Mutational analysis of a nanobody designed against HslJ

The target is the heat shock protein HslJ from Escherichia coli: MKKVAAFVALSLLMAGCVSNDKIAVTPEQLQHHRFVLESVNGKPVTSDKNPPEISFGEKMMISGSMCNRFSGEGKLSNGELTAKGLAMTRMMCANPQLNELDNTISEMLKEGAQVDLTANQLTLATAKQTLTYKLADLMN

The starting nanobody, numbered sequentially along its chain, is: QLQLVESGGGLVQAGGSMRLSCAASGTATIIIMGWHRQAPGKQRELVAKIDGTSTYYDDSVKGRFTISRDNTKNTVYLQMNSLKVEDTAVYYCAAKAYGEIVRFYWGQGTQVTVSS

Predicted starting complex, target first:
Amino acid sequence: MKKVAAFVALSLLMAGCVSNDKIAVTPEQLQHHRFVLESVNGKPVTSDKNPPEISFGEKMMISGSMCNRFSGEGKLSNGELTAKGLAMTRMMCANPQLNELDNTISEMLKEGAQVDLTANQLTLATAKQTLTYKLADLMN
Amino acid sequence: QLQLVESGGGLVQAGGSMRLSCAASGTATIIIMGWHRQAPGKQRELVAKIDGTSTYYDDSVKGRFTISRDNTKNTVYLQMNSLKVEDTAVYYCAAKAYGEIVRFYWGQGTQVTVSS
């Protein structure tokens, strides 16, 4: 009578992802630039006078605005930007999106946001939120 | 944390009056309280806010609506007089408050319906 041959399937190991050559953003690339918020999760921000913004100064000092102006000490490490305890002004804006963005920026920077920078675009991203900024043209 | 609970909404005839209340509870220190509204198919808009003794009103409600606050109860009120059909909306209590950080808070909303 015929034997049932056990067939050993050779499992192919899936190659791991190719390593990423991306260079982490440095403090020098961010400092002394102003970035104006363009979109939240891919949806354009509507602003006609004082668009939300973020800038970075000496020692990665963060300043900017959504509804309120904010500031705090930033830390940039391995492409992650954090800022514990942003100080904010205490206004309530008529535009509800701006009020909610005060919460968003505080939470993102407390949690830690991944930073991506191209020639004229800054992206701050967490699992929940993505903020896309445009480098402001200071010659306007 | 802060929780905001609205009450006082309902149905009212045009020309009538209604008073909304919003009770705040939690550990955060309240800075500003206010009311927003969202009519069907429209964006949510600020109606009134109060910061200490300073008040703000949207032009569409000036002279008809009055915001007030009882700091001993952490409660804000919106007195709505001379109501119009276009005042029909969900009214949301809102606050700016701080604990460890400054945050913005919404209530769940209360429906106000003004019938002609």
């Amino acid at each position: 009578m015929k034997k049932v041959a056990a067939f050993v399937a050779l499992s192919l190991l899936m190659a791991g992802c190719v390593s990423n050559d991306k260079i982490a953003v440095t403090p020098e690339q961010l400092q002394h630039h102003r970035f104006v918020l363009e979109s939240v999760n891919g949806k354009p921000v509507t602003s006609d006078k004082n668009p939300p913004e973020i800038s970075f100064g000496e020692k990665m000092m963060i300043s900017g605005s959504m509804c309120n102006r904010f500031s705090g000490e930033g830390k940039l490490s391995n492409g992650e930007l954090t800022a514990k305890g942003l100080a904010m002004t205490r206004m309530m804006c008529a535009n509800p999106q701006l009020n909610e963005l005060d919460n968003t920026i505080s939470e993102m920077l407390k949690e830690g946001a991944q930073v991506d920078l191209t020639a004229n675009q800054l992206t701050l991203a967490t699992a929940k939120q993505t903020l896309t900024y445009k480098l402001a043209d200071l010659m306007n | 944390q802060l929780q905001l609970v609205e009450s006082g909404g309902g149905l009212v005839q045009a020309g009538g009056s209604m008073r909304l209340s919003c009770a705040a509870s939690g550990t955060a220190t309240i800075i500003i309280m206010g009311w927003h509204r969202q009519a069907p198919g429209k964006q949510r808009e600020l109606v009134a806010k109060i910061d200490g003794t300073s008040t703000y009103y949207d032009d569409s409600v000036k002279g008809r609506f009055t915001i007030s606050r009882d700091n001993t109860k952490n409660t804000v009120y919106l007195q709505m007089n001379s109501l119009k059909v276009e005042d029909t909306a969900v009214y949301y209590c809102a606050a700016k408050a701080y604990g460890e950080i400054v945050r913005f808070y919404w209530g769940q909303g209360t429906q106000v319906t003004v019938s002609s």

All structures and effects on binding described here are computational predictions, not laboratory measurements.

The first candidate carries T29I/V102I, and its predicted affinity decreases relative to the starting design, which serves as the reference until a candidate improves on it. Thr29 in the binder's CDR1 loop loses its hydroxyl group, and Val102 in CDR3 grows by one carbon. Neither design is placed reliably on HslJ, so contacts cannot explain the decrease.

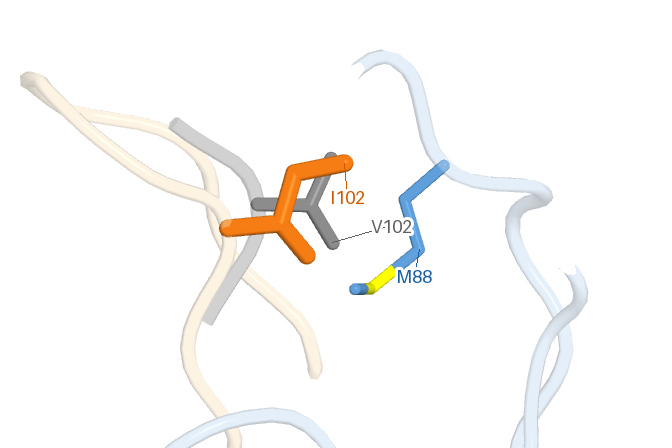
The binder's V102I mutation is shown near target Met88, with the old side chain in gray, the new one in orange and the target in blue. Only one of the repeated predictions is pictured each time, with dashes for its possible hydrogen bonds; the discussion ignores those that don't recur across predictions.

With I31V alone, the modelled interaction gets weaker. This CDR1 side chain stays branched and hydrophobic but loses a carbon. A loss of reach is one possible reason, although the binding geometry is uncertain both before and after.

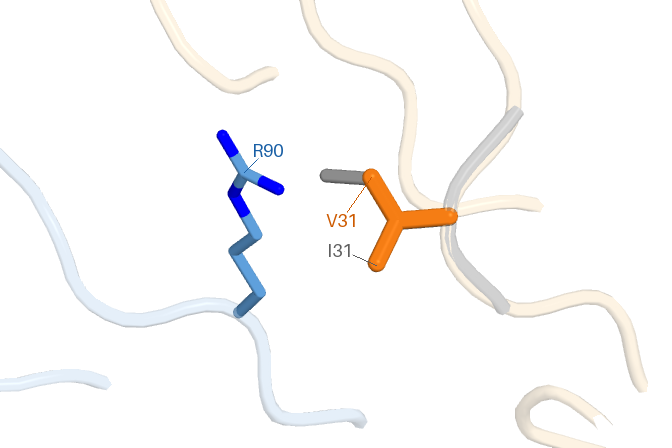
I31V is shown with target Arg90.

The T29I/I30V candidate is also expected to be a weaker binder. It makes one CDR1 position more hydrophobic and shortens its neighbor, without yielding a dependable complex. Thr29 has now been replaced in two unfavorable pairs, which casts suspicion on T29I but does not isolate it.

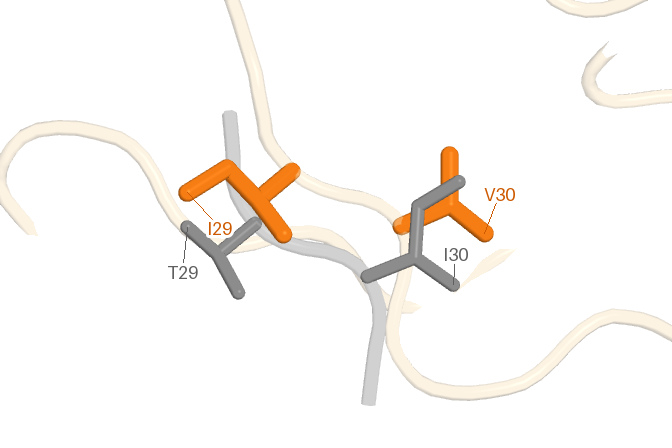
T29I/I30V is shown, with no target residue close enough to be drawn.

Introducing I32W/I101Y is computed to be unfavorable. Two aliphatic side chains, one in CDR1 and one in CDR3, become large aromatic ones. The rings may be difficult to accommodate, but the model is too uncertain to identify a clash.

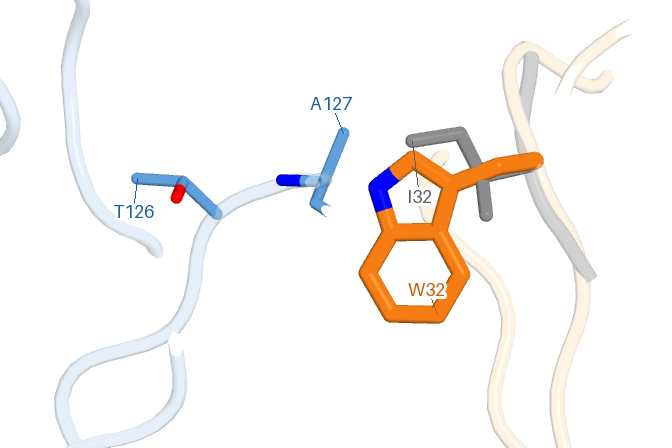
I32W is shown with target Thr126 and Ala127, with the old binder laid onto the new pose.

For G34F/R103Q, predicted affinity decreases. A phenyl ring is added at Gly34 in CDR1, where there was no side chain, and Arg103 in CDR3 loses its positive charge. Either change could be responsible, and there is no settled interface from which to judge.

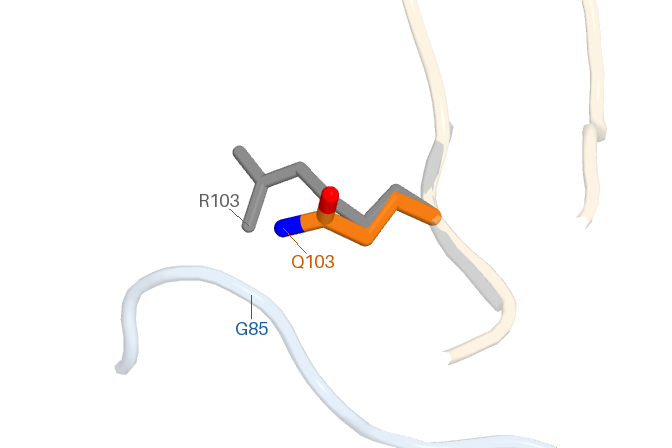
R103Q appears with target Gly85, with the old binder superimposed on the new pose.

The next candidate, I31D/G34L, gives a weaker modelled interaction. Within CDR1, a carboxylate replaces hydrophobic Ile31 and a leucine replaces Gly34. Burying a charge is costly, and replacing glycine can restrict a backbone, but both explanations are conjecture while the binder's position remains unresolved.

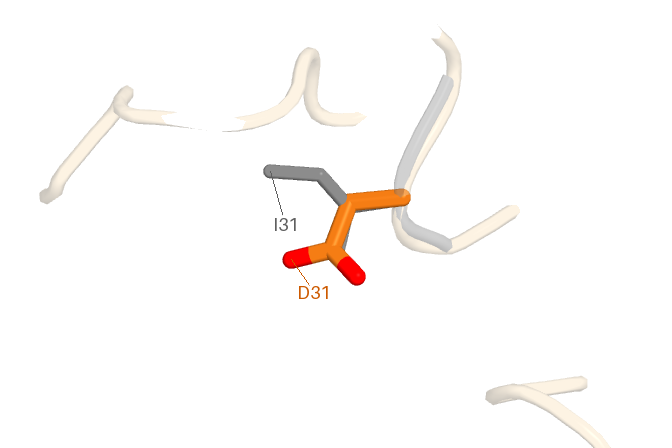
I31D is shown with the old binder laid onto the new pose and no target residue near enough to draw.

Combining G34L/E100V likewise lowers predicted affinity. Here the leucine accompanies the loss of a negative charge at the binder's Glu100 in CDR3, and again no trustworthy contacts emerge. All three candidates that enlarge Gly34 fare poorly, which suggests limited room there, although each carries a second mutation.

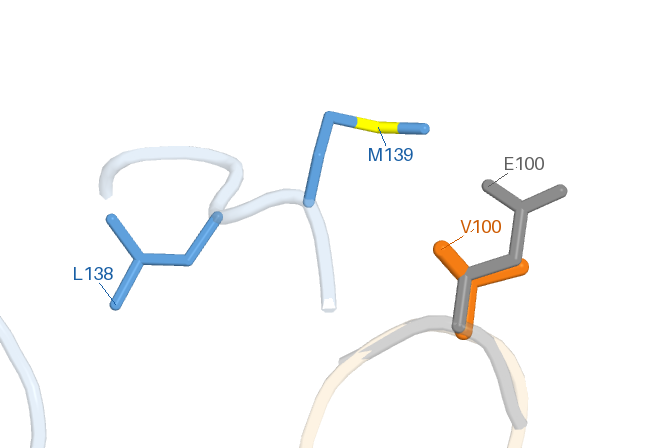
E100V is shown with target Leu138 and Met139, with the old binder overlaid on the new pose.

The CDR3 pair R103Q/F104V is computed to be unfavorable. It neutralizes Arg103 and exchanges the broad aromatic face of Phe104 for a small branched group. The charge, the ring or both may be useful, but the uncertain placement does not distinguish these possibilities.

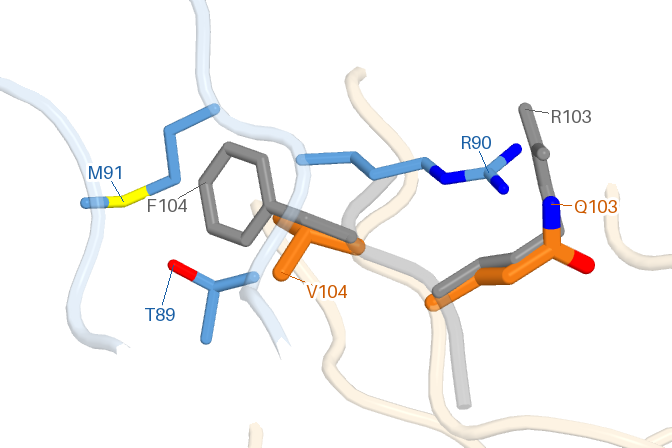
R103Q/F104V is shown with target Thr89, Arg90 and Met91, with the old binder laid onto the new pose.

With V102F/F104S, the nanobody is expected to be a weaker binder. In effect, the aromatic ring moves two positions along CDR3 and leaves a small polar serine behind. No reliable contacts are available, but a second decline on replacing Phe104 is consistent with a preference for the ring in its original place.

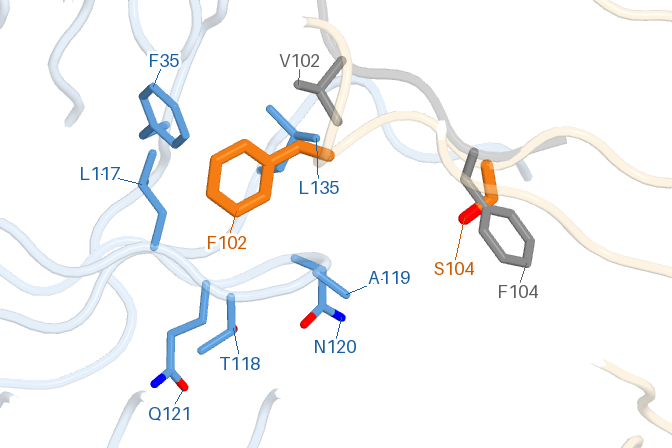
V102F/F104S is shown with target residues including Phe35, Leu117 and Leu135, with the old binder superimposed on the new pose.

The modelled interaction gets weaker with I31M/I32M. Both CDR1 positions remain hydrophobic, but their side chains become longer, unbranched and more flexible. Hydrophobicity alone therefore seems insufficient for this pair, although the complex is too poorly defined to show why.

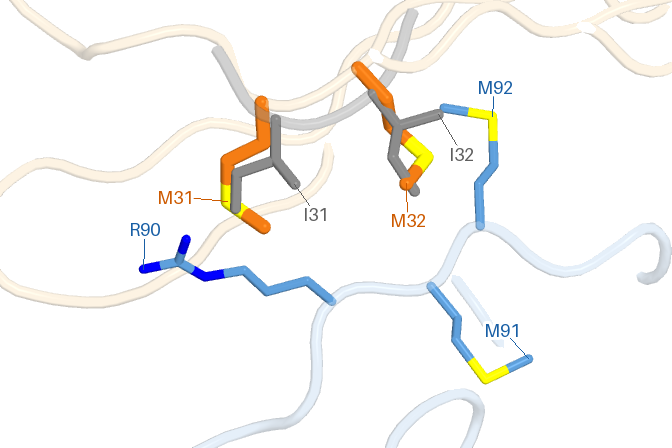
I31M/I32M is shown with target Arg90, Met91 and Met92.

The single mutation I32V leaves predicted affinity essentially unchanged. Whereas no partner can be assigned to Ile32 in the reference, Val32 rests against target Met92. A small branched hydrocarbon is chemically well suited to the nonpolar methionine side chain, but the contact brings no clear advantage and Ile32 is retained.

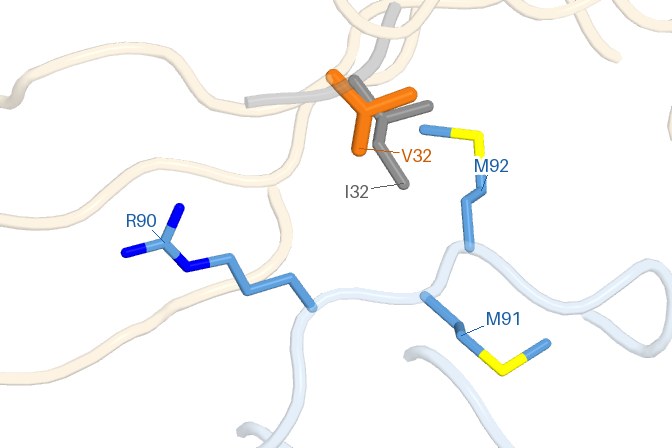
I32V is shown with target Arg90, Met91 and Met92.

In CDR2, K49S is computed to be roughly neutral. A long, positively charged side chain gives way to a short hydroxyl-bearing one. Because neither version adopts a well-defined orientation on the target, the result says little about what Lys49 can contribute to a formed interface. The starting design remains the reference.

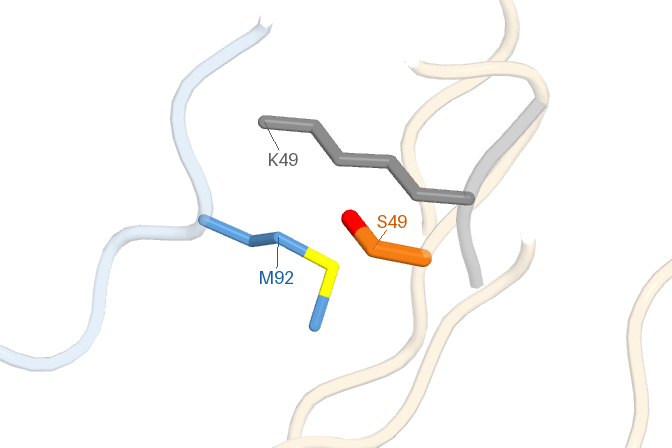
K49S is shown with target Met92.

Predicted affinity decreases with A94I/Y98E. The binder's Ala94, at the base of CDR3, becomes bulkier, while Tyr98 trades its aromatic ring for a negative charge. The model offers no credible contacts to account for the loss, and the two effects cannot be separated.

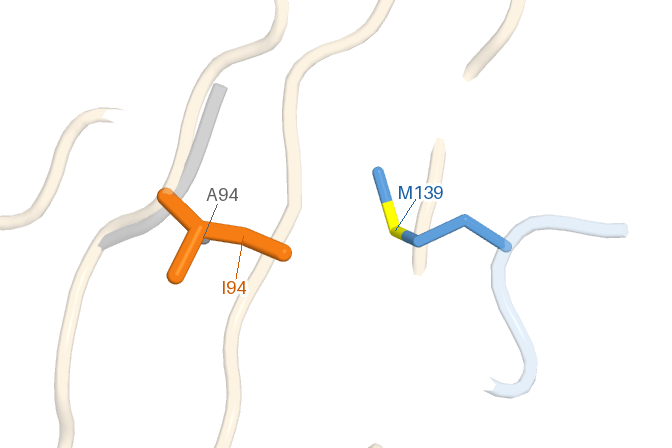
A94I is shown with target Met139, with the old binder overlaid on the new pose.

The I30V/V102I candidate is expected to be a stronger binder and becomes the reference. Where the starting design has no assignable contacts, Ile102 in CDR3 now lies against target Met88, and its extra carbon plausibly improves the fit between two nonpolar side chains. Val30 in CDR1 has no persistent partner on the target, so any contribution from it is presumably indirect. Each mutation has already appeared in an unfavorable pair with T29I. This could mean that T29I is a liability in the starting background, or that the two mutations help only together. Neither is tested alone, so the gain belongs to the pair, and both are carried forward.

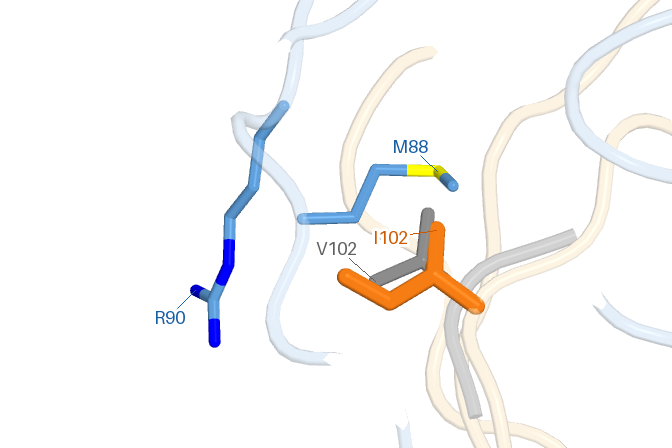
V102I is shown with target Met88 and Arg90.

When A28S is added to this reference, the modelled interaction gets stronger, and the mutation is kept. Neither Ala28 nor Ser28 touches the target consistently, so direct contacts do not explain the improvement. The new hydroxyl group may suit a solvent-exposed position or influence the conformation of CDR1.

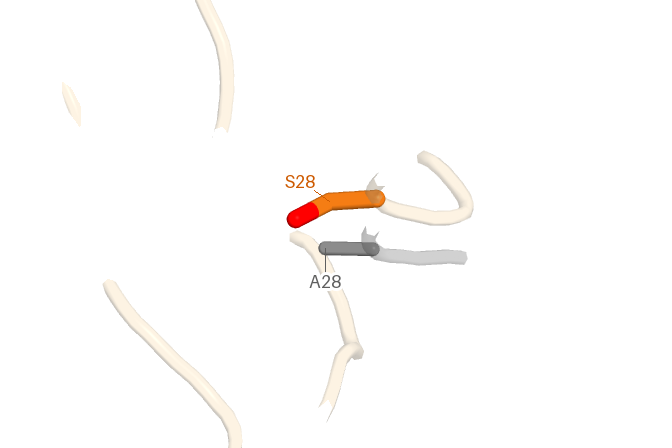
A28S is shown, with no target residue close enough to be drawn.

With T29I/K96V, predicted affinity increases by a large margin, and the candidate replaces the reference. Before the change, Lys96 in CDR3 lies against target Met91 and Met92 and forms a salt bridge with target Asp102. Val96 keeps only the contact with Met92, so the gain comes despite the loss of an ion pair. One interpretation is that a compact hydrophobic group suits this methionine-rich surface better than a flexible lysine, whose salt bridge may not repay the cost of removing water from its charge. Position 29 makes no lasting contact with the target as either threonine or isoleucine. That observation and the earlier results with T29I make K96V the more plausible source of the gain, but no candidate isolates it, and Ile29 may behave differently beside Ser28 and Val30.

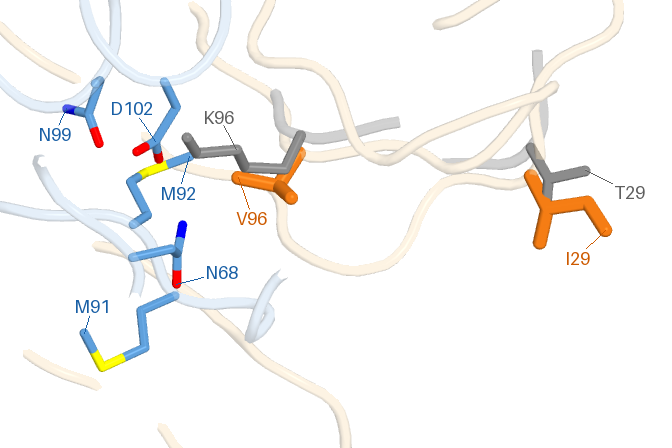
T29I/K96V is shown with target Asn68, Met91, Met92, Asn99 and Asp102.

The best design overall carries A28S/T29I/I30V/K96V/V102I. It is expected to be a much stronger binder than the starting nanobody, and its interface is predicted with confidence.

Its sequence is: QLQLVESGGGLVQAGGSMRLSCAASGTSIVIIMGWHRQAPGKQRELVAKIDGTSTYYDDSVKGRFTISRDNTKNTVYLQMNSLKVEDTAVYYCAAVAYGEIIRFYWGQGTQVTVSS

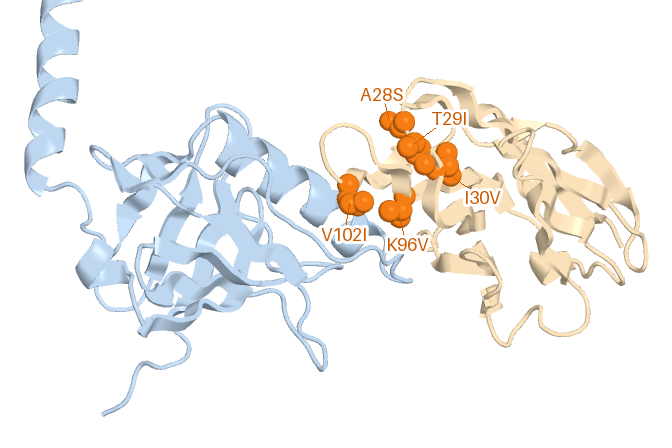
The whole final complex is shown with the target in pale blue, the binder in pale orange and the side chains that differ from the start as orange spheres.

Taken together, the predictions favor a binder that surrounds target Met92 with a largely nonpolar surface. The binder's Ile32, His36, Lys49, Ala94, Val96 and Phe104 all meet this loop residue, and Lys49 also forms a hydrogen bond to its backbone. Aliphatic side chains extend the contact along the same loop, with binder Ile101 against target Gly85, Ile31 against target Arg90, Ile32 against target Met91 and framework Leu46 against target Ala94. Compact, branched hydrophobic residues appear best suited to positions 31, 32 and 96, with isoleucine preferred at 31 and either isoleucine or valine accepted at 32.

On the adjoining helical surface, the predicted interface relies on aromatic residues and polar partners. The binder's Arg103 forms a salt bridge with target Glu107, while Phe104 lies against target Asn99 and makes a backbone hydrogen bond with target Asn103. From the framework, Arg44 and Trp106 both contact target Pro96, and Trp106 donates a hydrogen bond to target Glu100. Ser28, Val30 and Ile102 are also worth retaining because they arrive with predicted gains, although the first two lack stable contacts and the contact of Ile102 with target Met88 is not among those of the final model.

The predictions disfavor added bulk at binder positions 32, 34, 94 and 101, a negative charge at 31 or 98, and the loss of the charge at 103 or the ring at 104. These cautions are provisional, since they come from paired mutations in uncertain complexes. What the models favor most clearly is close hydrophobic contact around target Met92, even without the salt bridge to target Asp102, supported by polar contacts to the neighboring helical residues.